Reshaping a nanobody against a DUF465 protein

The target is a DUF465 domain-containing protein from Candidatus Schekmanbacteria: MEDIESLIKTLKSQNEEYRNLEKSHKEYEEQLRELDKIRYPSPEETIEINRIKKLKLQGKDRMESILNEFKRKLETSRA

The starting binder is a nanobody: EVQLVESGGGVVQPGGSLRLSCVASRIPVSSISIAWYRQTPGNQRDWLATIFLSGRIVYADSVKGRFTVSRDNAKNTVYLQMNSLRPEDTALYYCRDQDGFYWGQGTLVTVSS

The site is mostly helical and rich in glutamate. The binder's framework meets target K23, S24, E27, E30 and E34. CDR2 covers target L35, I38, E45, E48 and I52, while CDR3 reaches target Q31 and R51. Numbering is sequential along each chain, with no antibody scheme.

Every structure and outcome here is computed, and none is measured. Each variant is built on the template, meaning the best design so far, and compared with it.

1. Here's my read on R56I with Q98Y: probably a loss in affinity. In CDR2, R56 forms a salt bridge with target E45, whereas isoleucine only packs against E45 and L35. In CDR3, tyrosine keeps glutamine's hydrogen bond to target Q31 and reaches target I52, but binder T50 loses its own bond to Q31. The added packing apparently fails to repay the lost polar contacts.

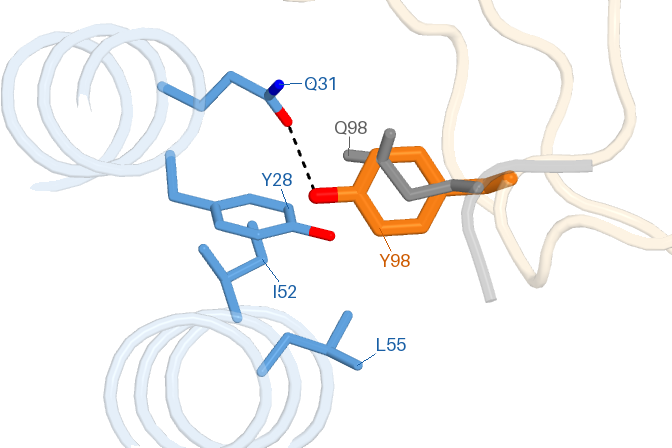
Q98Y beside target Y28, Q31 and I52, with the old side chain gray, the new one orange and target residues blue. The close-ups each come from a single predicted structure, whose polar contacts are dashed; the text follows the consensus of the predictions, so the two can differ.

2. Two changes are made to CDR2: R56W and V58M. The predicted outcome for binding is a steep decline. In the template, these positions touch target I38, E45, E34 and L35. The variant cannot be placed reliably, so crowding by the larger groups is only a guess.

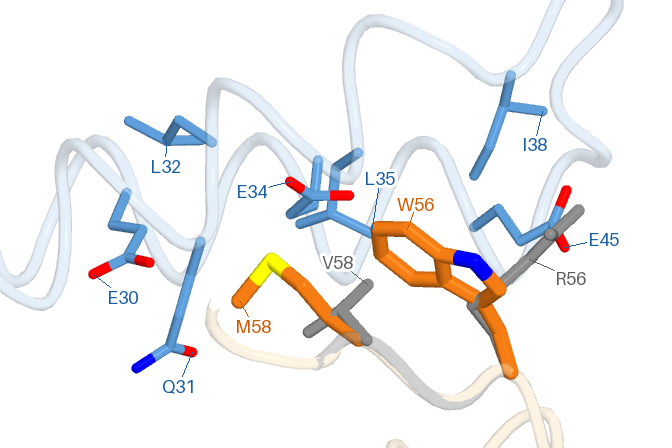
R56W and V58M overlaid on the template's pose, near target E34, L35, I38 and E45.

3. The binder is changed by L53F and S54V. What follows for predicted binding is severe impairment. Both original CDR2 residues make backbone hydrogen bonds with target E48. No dependable pose emerges, but greasier side chains seem poor company for this acidic patch.

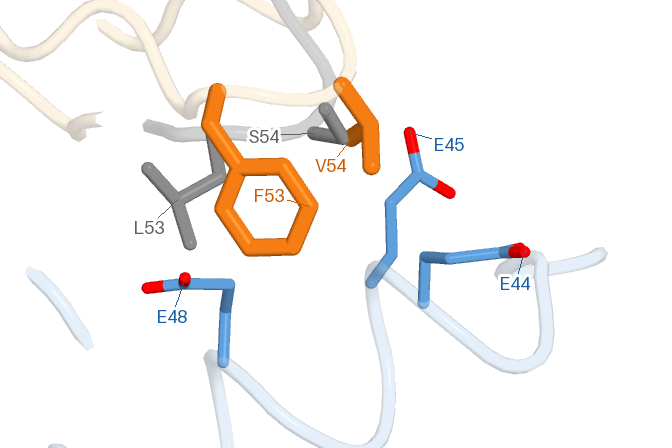
L53F and S54V near target E44, E45 and E48.

4. On this prediction, L53R with R56T would make binding stronger. Arginine at 53 replaces a backbone hydrogen bond with a salt bridge to target E48, despite the positive target R51 nearby. Threonine at 56 gives up the bridge to target E45 but hydrogen-bonds to it instead. Both glutamates thus have polar partners, which may explain the gain. This becomes the template.

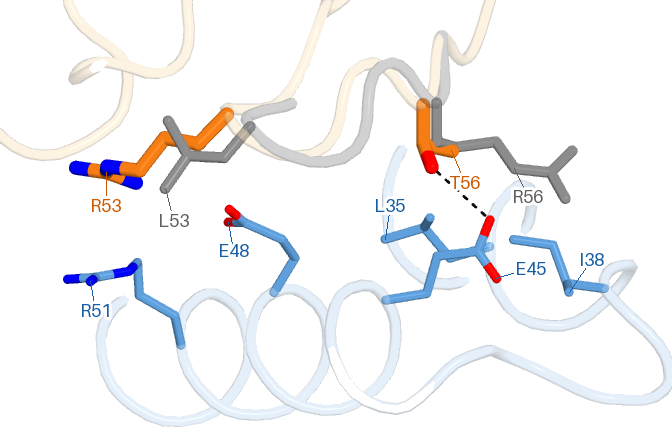
L53R and R56T with target E45, E48 and R51.

5. With V58A and R96Q, the binder is expected to hold the target far less firmly. V58 rests against target E34 and L35, while R96 in CDR3 only grazes target Y28. The variant's pose is uncertain. Alanine may leave a gap, or R96 may help shape its loop.

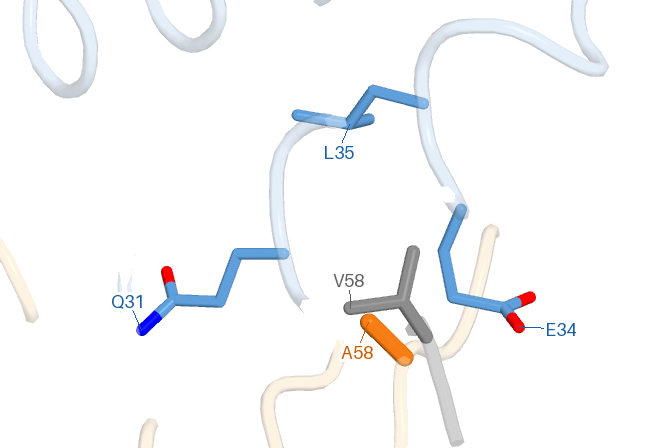
V58A beside target Q31, E34 and L35.

6. Versus the template, the R53G and V58T variant is probably much the weaker binder. Glycine removes the salt bridge to target E48. Threonine keeps valine's contacts but brings a hydroxyl to a spot beside greasy target L35, and binder T50 loses its bond to target Q31. I suspect the missing bridge most, though the pair cannot be separated.

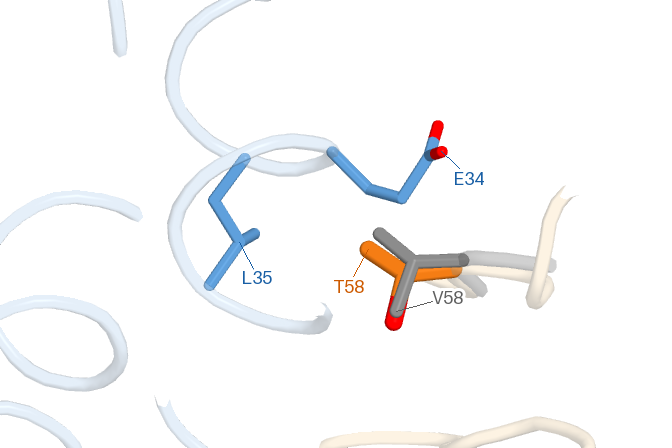
V58T beside target E34 and L35.

7. Here's my read on F52L with Y59F: probably a gain in affinity. Binder F52 packs against target L35, E48 and I52, and leucine retains only E48. Position 59, also in CDR2, just brushes target E34 with either ring. The contacts do not explain the gain. Both mutations enter the template.

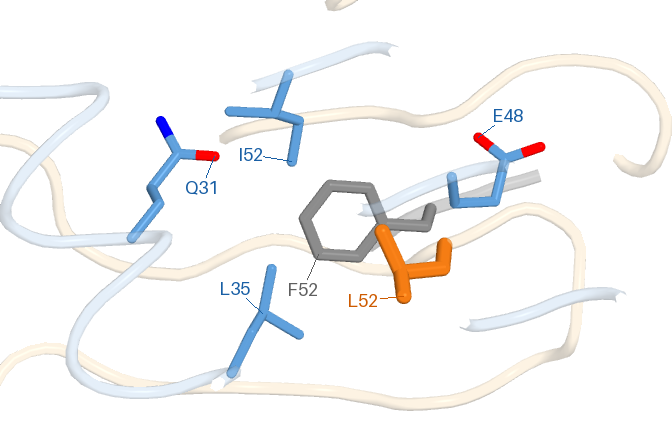
F52L among target L35, E48 and I52.

8. Two changes are made to the binder: L52I and Q98R. The computed outcome for binding is a sharp decline, with no trustworthy pose. Isoleucine moves the branch point of the side chain that lies against target E48. Arginine replaces a neutral hydrogen-bond partner of target Q31 with a long, charged one. Either could spoil the fit.

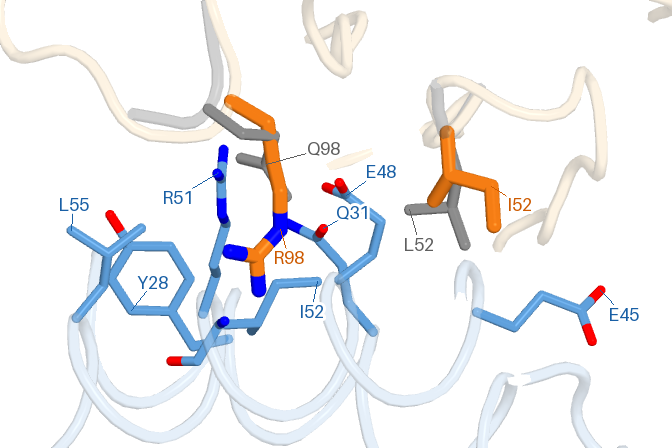
L52I and Q98R overlaid on the template's pose, near target Q31, E48 and R51.

9. The binder is changed by L52S and R53P. What follows, by prediction, is heavy impairment of binding. Both template residues pack on target E48, and R53 also pairs with its charge. Serine is small, and proline is uncharged and constrains the backbone. That plausibly undoes the grip, though the new pose is unresolved.

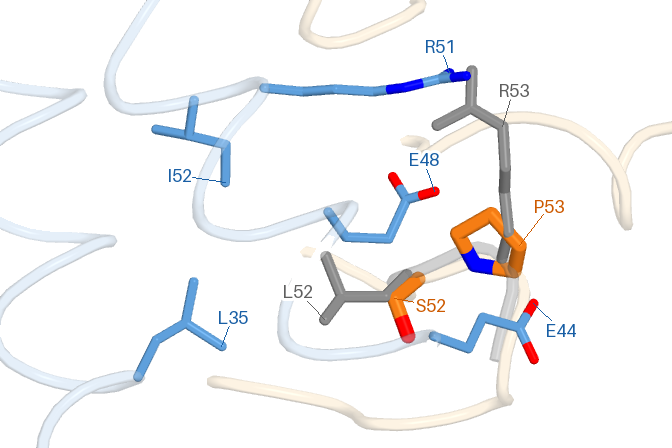
L52S and R53P overlaid on the template's pose, near target E44, E48 and R51.

10. On this prediction, R53N with D99R would make binding much weaker. Asparagine abandons the bridge to target E48 and scarcely reaches target E44. In CDR3, D99 pairs with target R51, but arginine puts positive against positive. Two attractions disappear and a likely repulsion arrives.

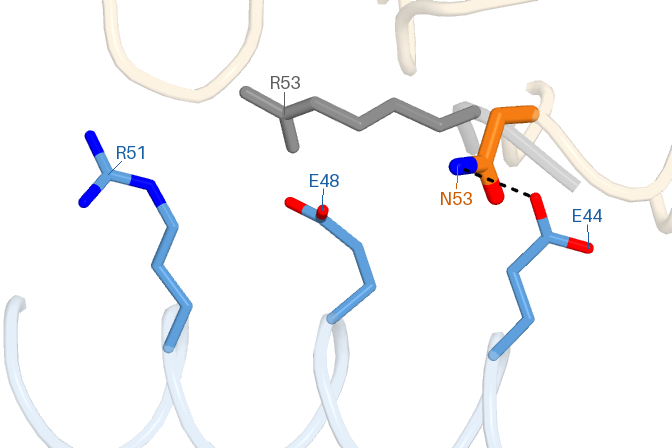
R53N near target E44, E48 and R51.

11. With S33R and T50Y, the modelled binder holds the target far less firmly. In CDR1, S33 hardly meets target E48, while arginine forms a salt bridge to it, close to target R51. Tyrosine swaps T50's hydrogen bond with target Q31 for one with E48. But binder R53 loses E48, and binder D99 loses R51. The new contacts seem to displace existing ones.

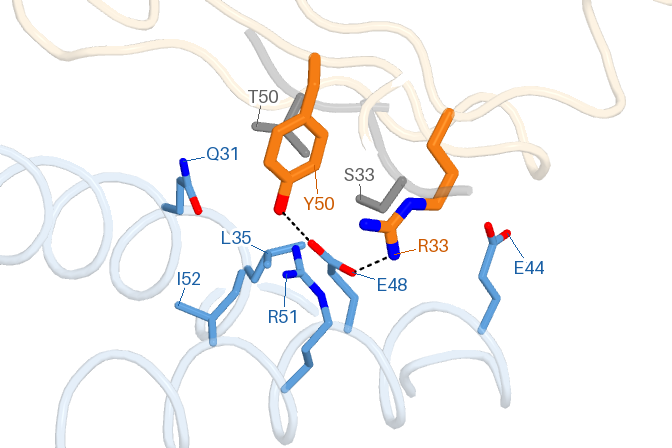
S33R and T50Y with target Q31, E48 and R51.

12. Versus the template, the S54H and F59R variant is probably the weaker binder. Serine touches target E44, and histidine extends that packing to E45 and E48. Position 59 remains at the fringe of target E34. Broader contact brings no reward here, and the contacts do not say why.

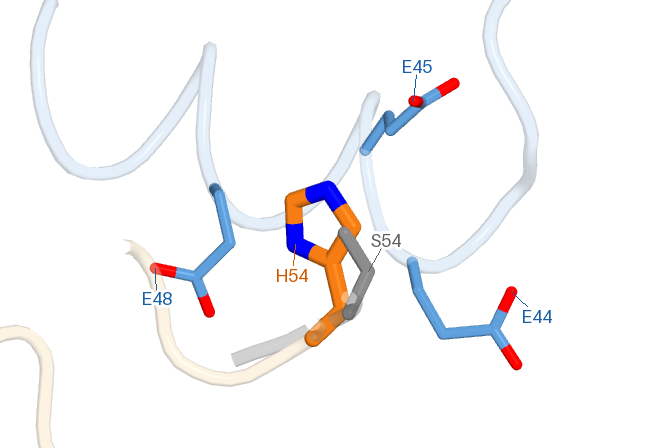
S54H against target E44, E45 and E48.

13. Here's my read on S33P with S54N: probably a large loss in affinity. The two serines sit by target E48 and E44, respectively, and the variant has no convincing pose. Proline could distort CDR1, or asparagine could fit badly in CDR2.

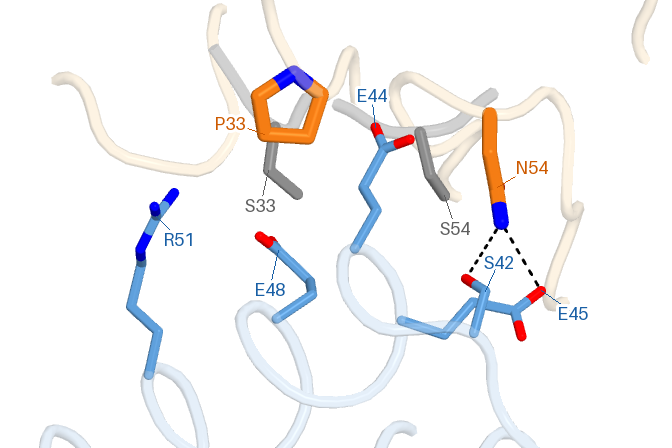
S33P and S54N near target E44, E45 and E48.

14. Two changes are made to the binder: R53Y and V58L. The expected outcome for binding is a decline. Tyrosine packs on target E48 but cannot form a salt bridge. Leucine keeps target L35 and trades E34 for Q31. Farther away, binder Q44 gains contacts with target R19, N20 and K23, while binder R45 loses its bridge to target E27 and binder T50 its bond to target Q31.

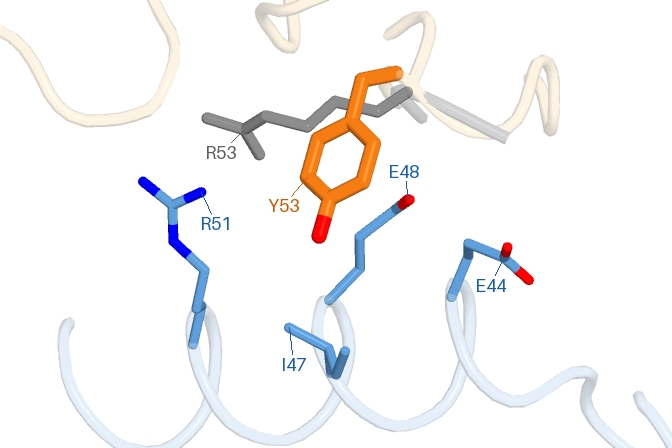
R53Y near target E44, E48 and R51.

15. The binder is changed by T50S and V58L. What follows for predicted binding is no net effect, so the template stays. Serine drops the hydrogen bond to target Q31, which therefore looks dispensable. Leucine and the framework shift their contacts much as in variant 14. That makes R53Y the likelier cause of that earlier decline.

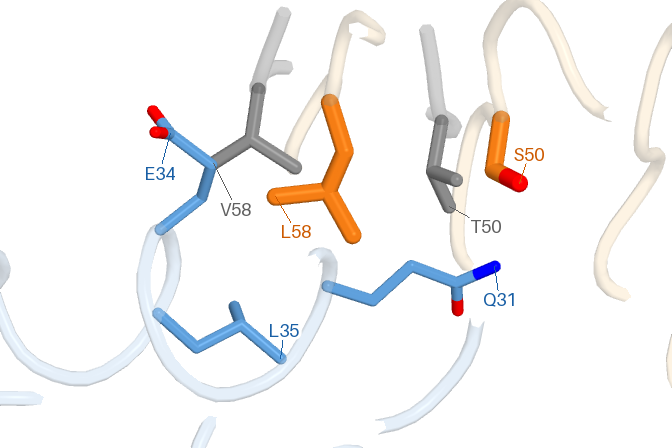
T50S and V58L beside target Q31, E34 and L35.

16. On this prediction, S54N with R96N would make binding far weaker. In the template, S54 lies against target E44 and R96 skims target S24. Again there is no reliable pose. S54N recurs from variant 13, and R96 was also replaced in variant 5, so both are suspects.

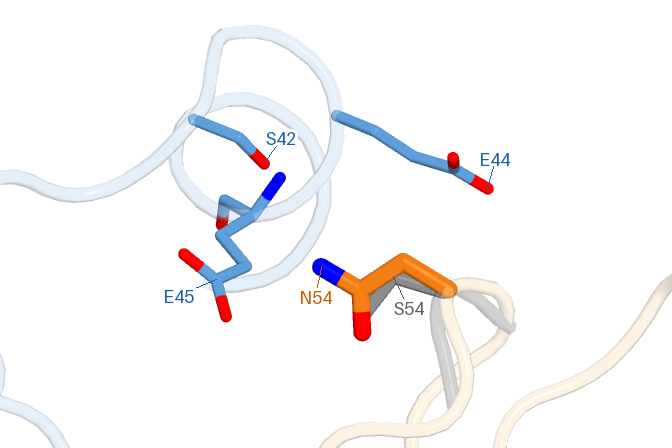
S54N overlaid on the template's pose, near target S42, E44 and E45.

17. With V58I and D99E, the binder is predicted to hold the target more firmly. Isoleucine keeps valine's packing on target E34 and L35 and adds Q31, whereas leucine gave up E34. Glutamate leaves the salt bridge with target R51 and lies against target L55. Fuller packing may outweigh the lost bridge, though neither mutation is tested alone. This becomes the template.

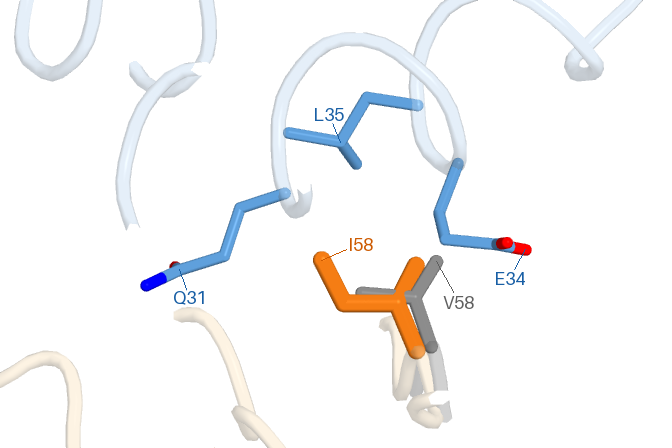
V58I against target Q31, E34 and L35.

18. Versus the template, the R53M and E99K variant is probably a far weaker binder. Methionine cannot reproduce arginine's charge pairing with target E48. Lysine reverses the charge of the residue touching target L55, not far from target R51. Electrostatics is a reasonable explanation, but the pose is too uncertain to confirm it.

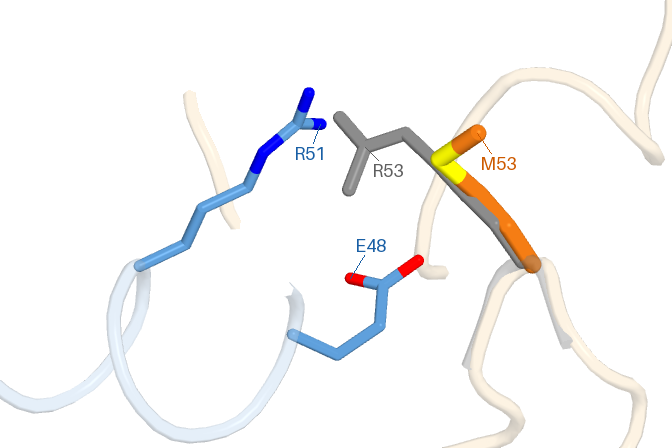
R53M overlaid on the template's pose, near target E48 and R51.

The best design overall is variant 17, carrying F52L, L53R, R56T, V58I, Y59F and D99E. It has a confidently modelled interface and is predicted to bind far better than the start: EVQLVESGGGVVQPGGSLRLSCVASRIPVSSISIAWYRQTPGNQRDWLATILRSGTIIFADSVKGRFTVSRDNAKNTVYLQMNSLRPEDTALYYCRDQEGFYWGQGTLVTVSS

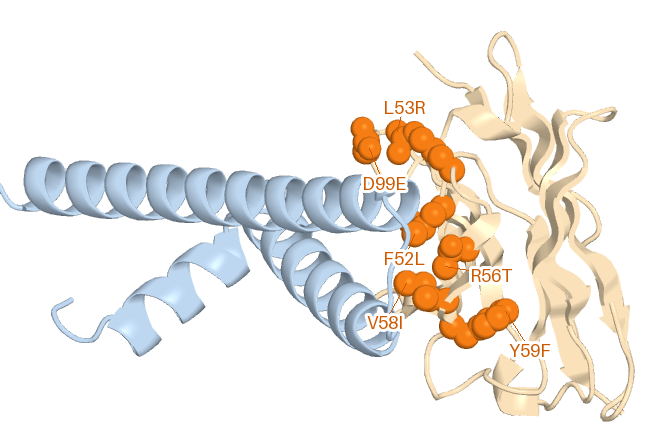
The whole final complex, target pale blue and binder pale orange, with side chains that differ from the start as orange spheres.

So what does this target want? The predictions favor polar partners for its glutamates: arginine at binder 53 for target E48, and threonine at 56 for target E45. They favor medium-sized aliphatic side chains for packing, with leucine at 52 against target E48 and isoleucine at 58 across target Q31, E34 and L35. In CDR3, they favor glutamine at 98 for target Q31 and an acidic residue at 99. The framework, never mutated here, carries the rest: binder Y37, R45 and W47 gather around target E27, and binder K64 pairs with target E34.

The predictions disfavor removing the arginine at 53, putting positive charge at 99, enlarging S54, and replacing S33 or R96. Since mutations always came in pairs, these preferences are inferences. Above all, the predictions favor contacts that fit alongside existing ones, because extra contact alone often comes with weaker modelled binding.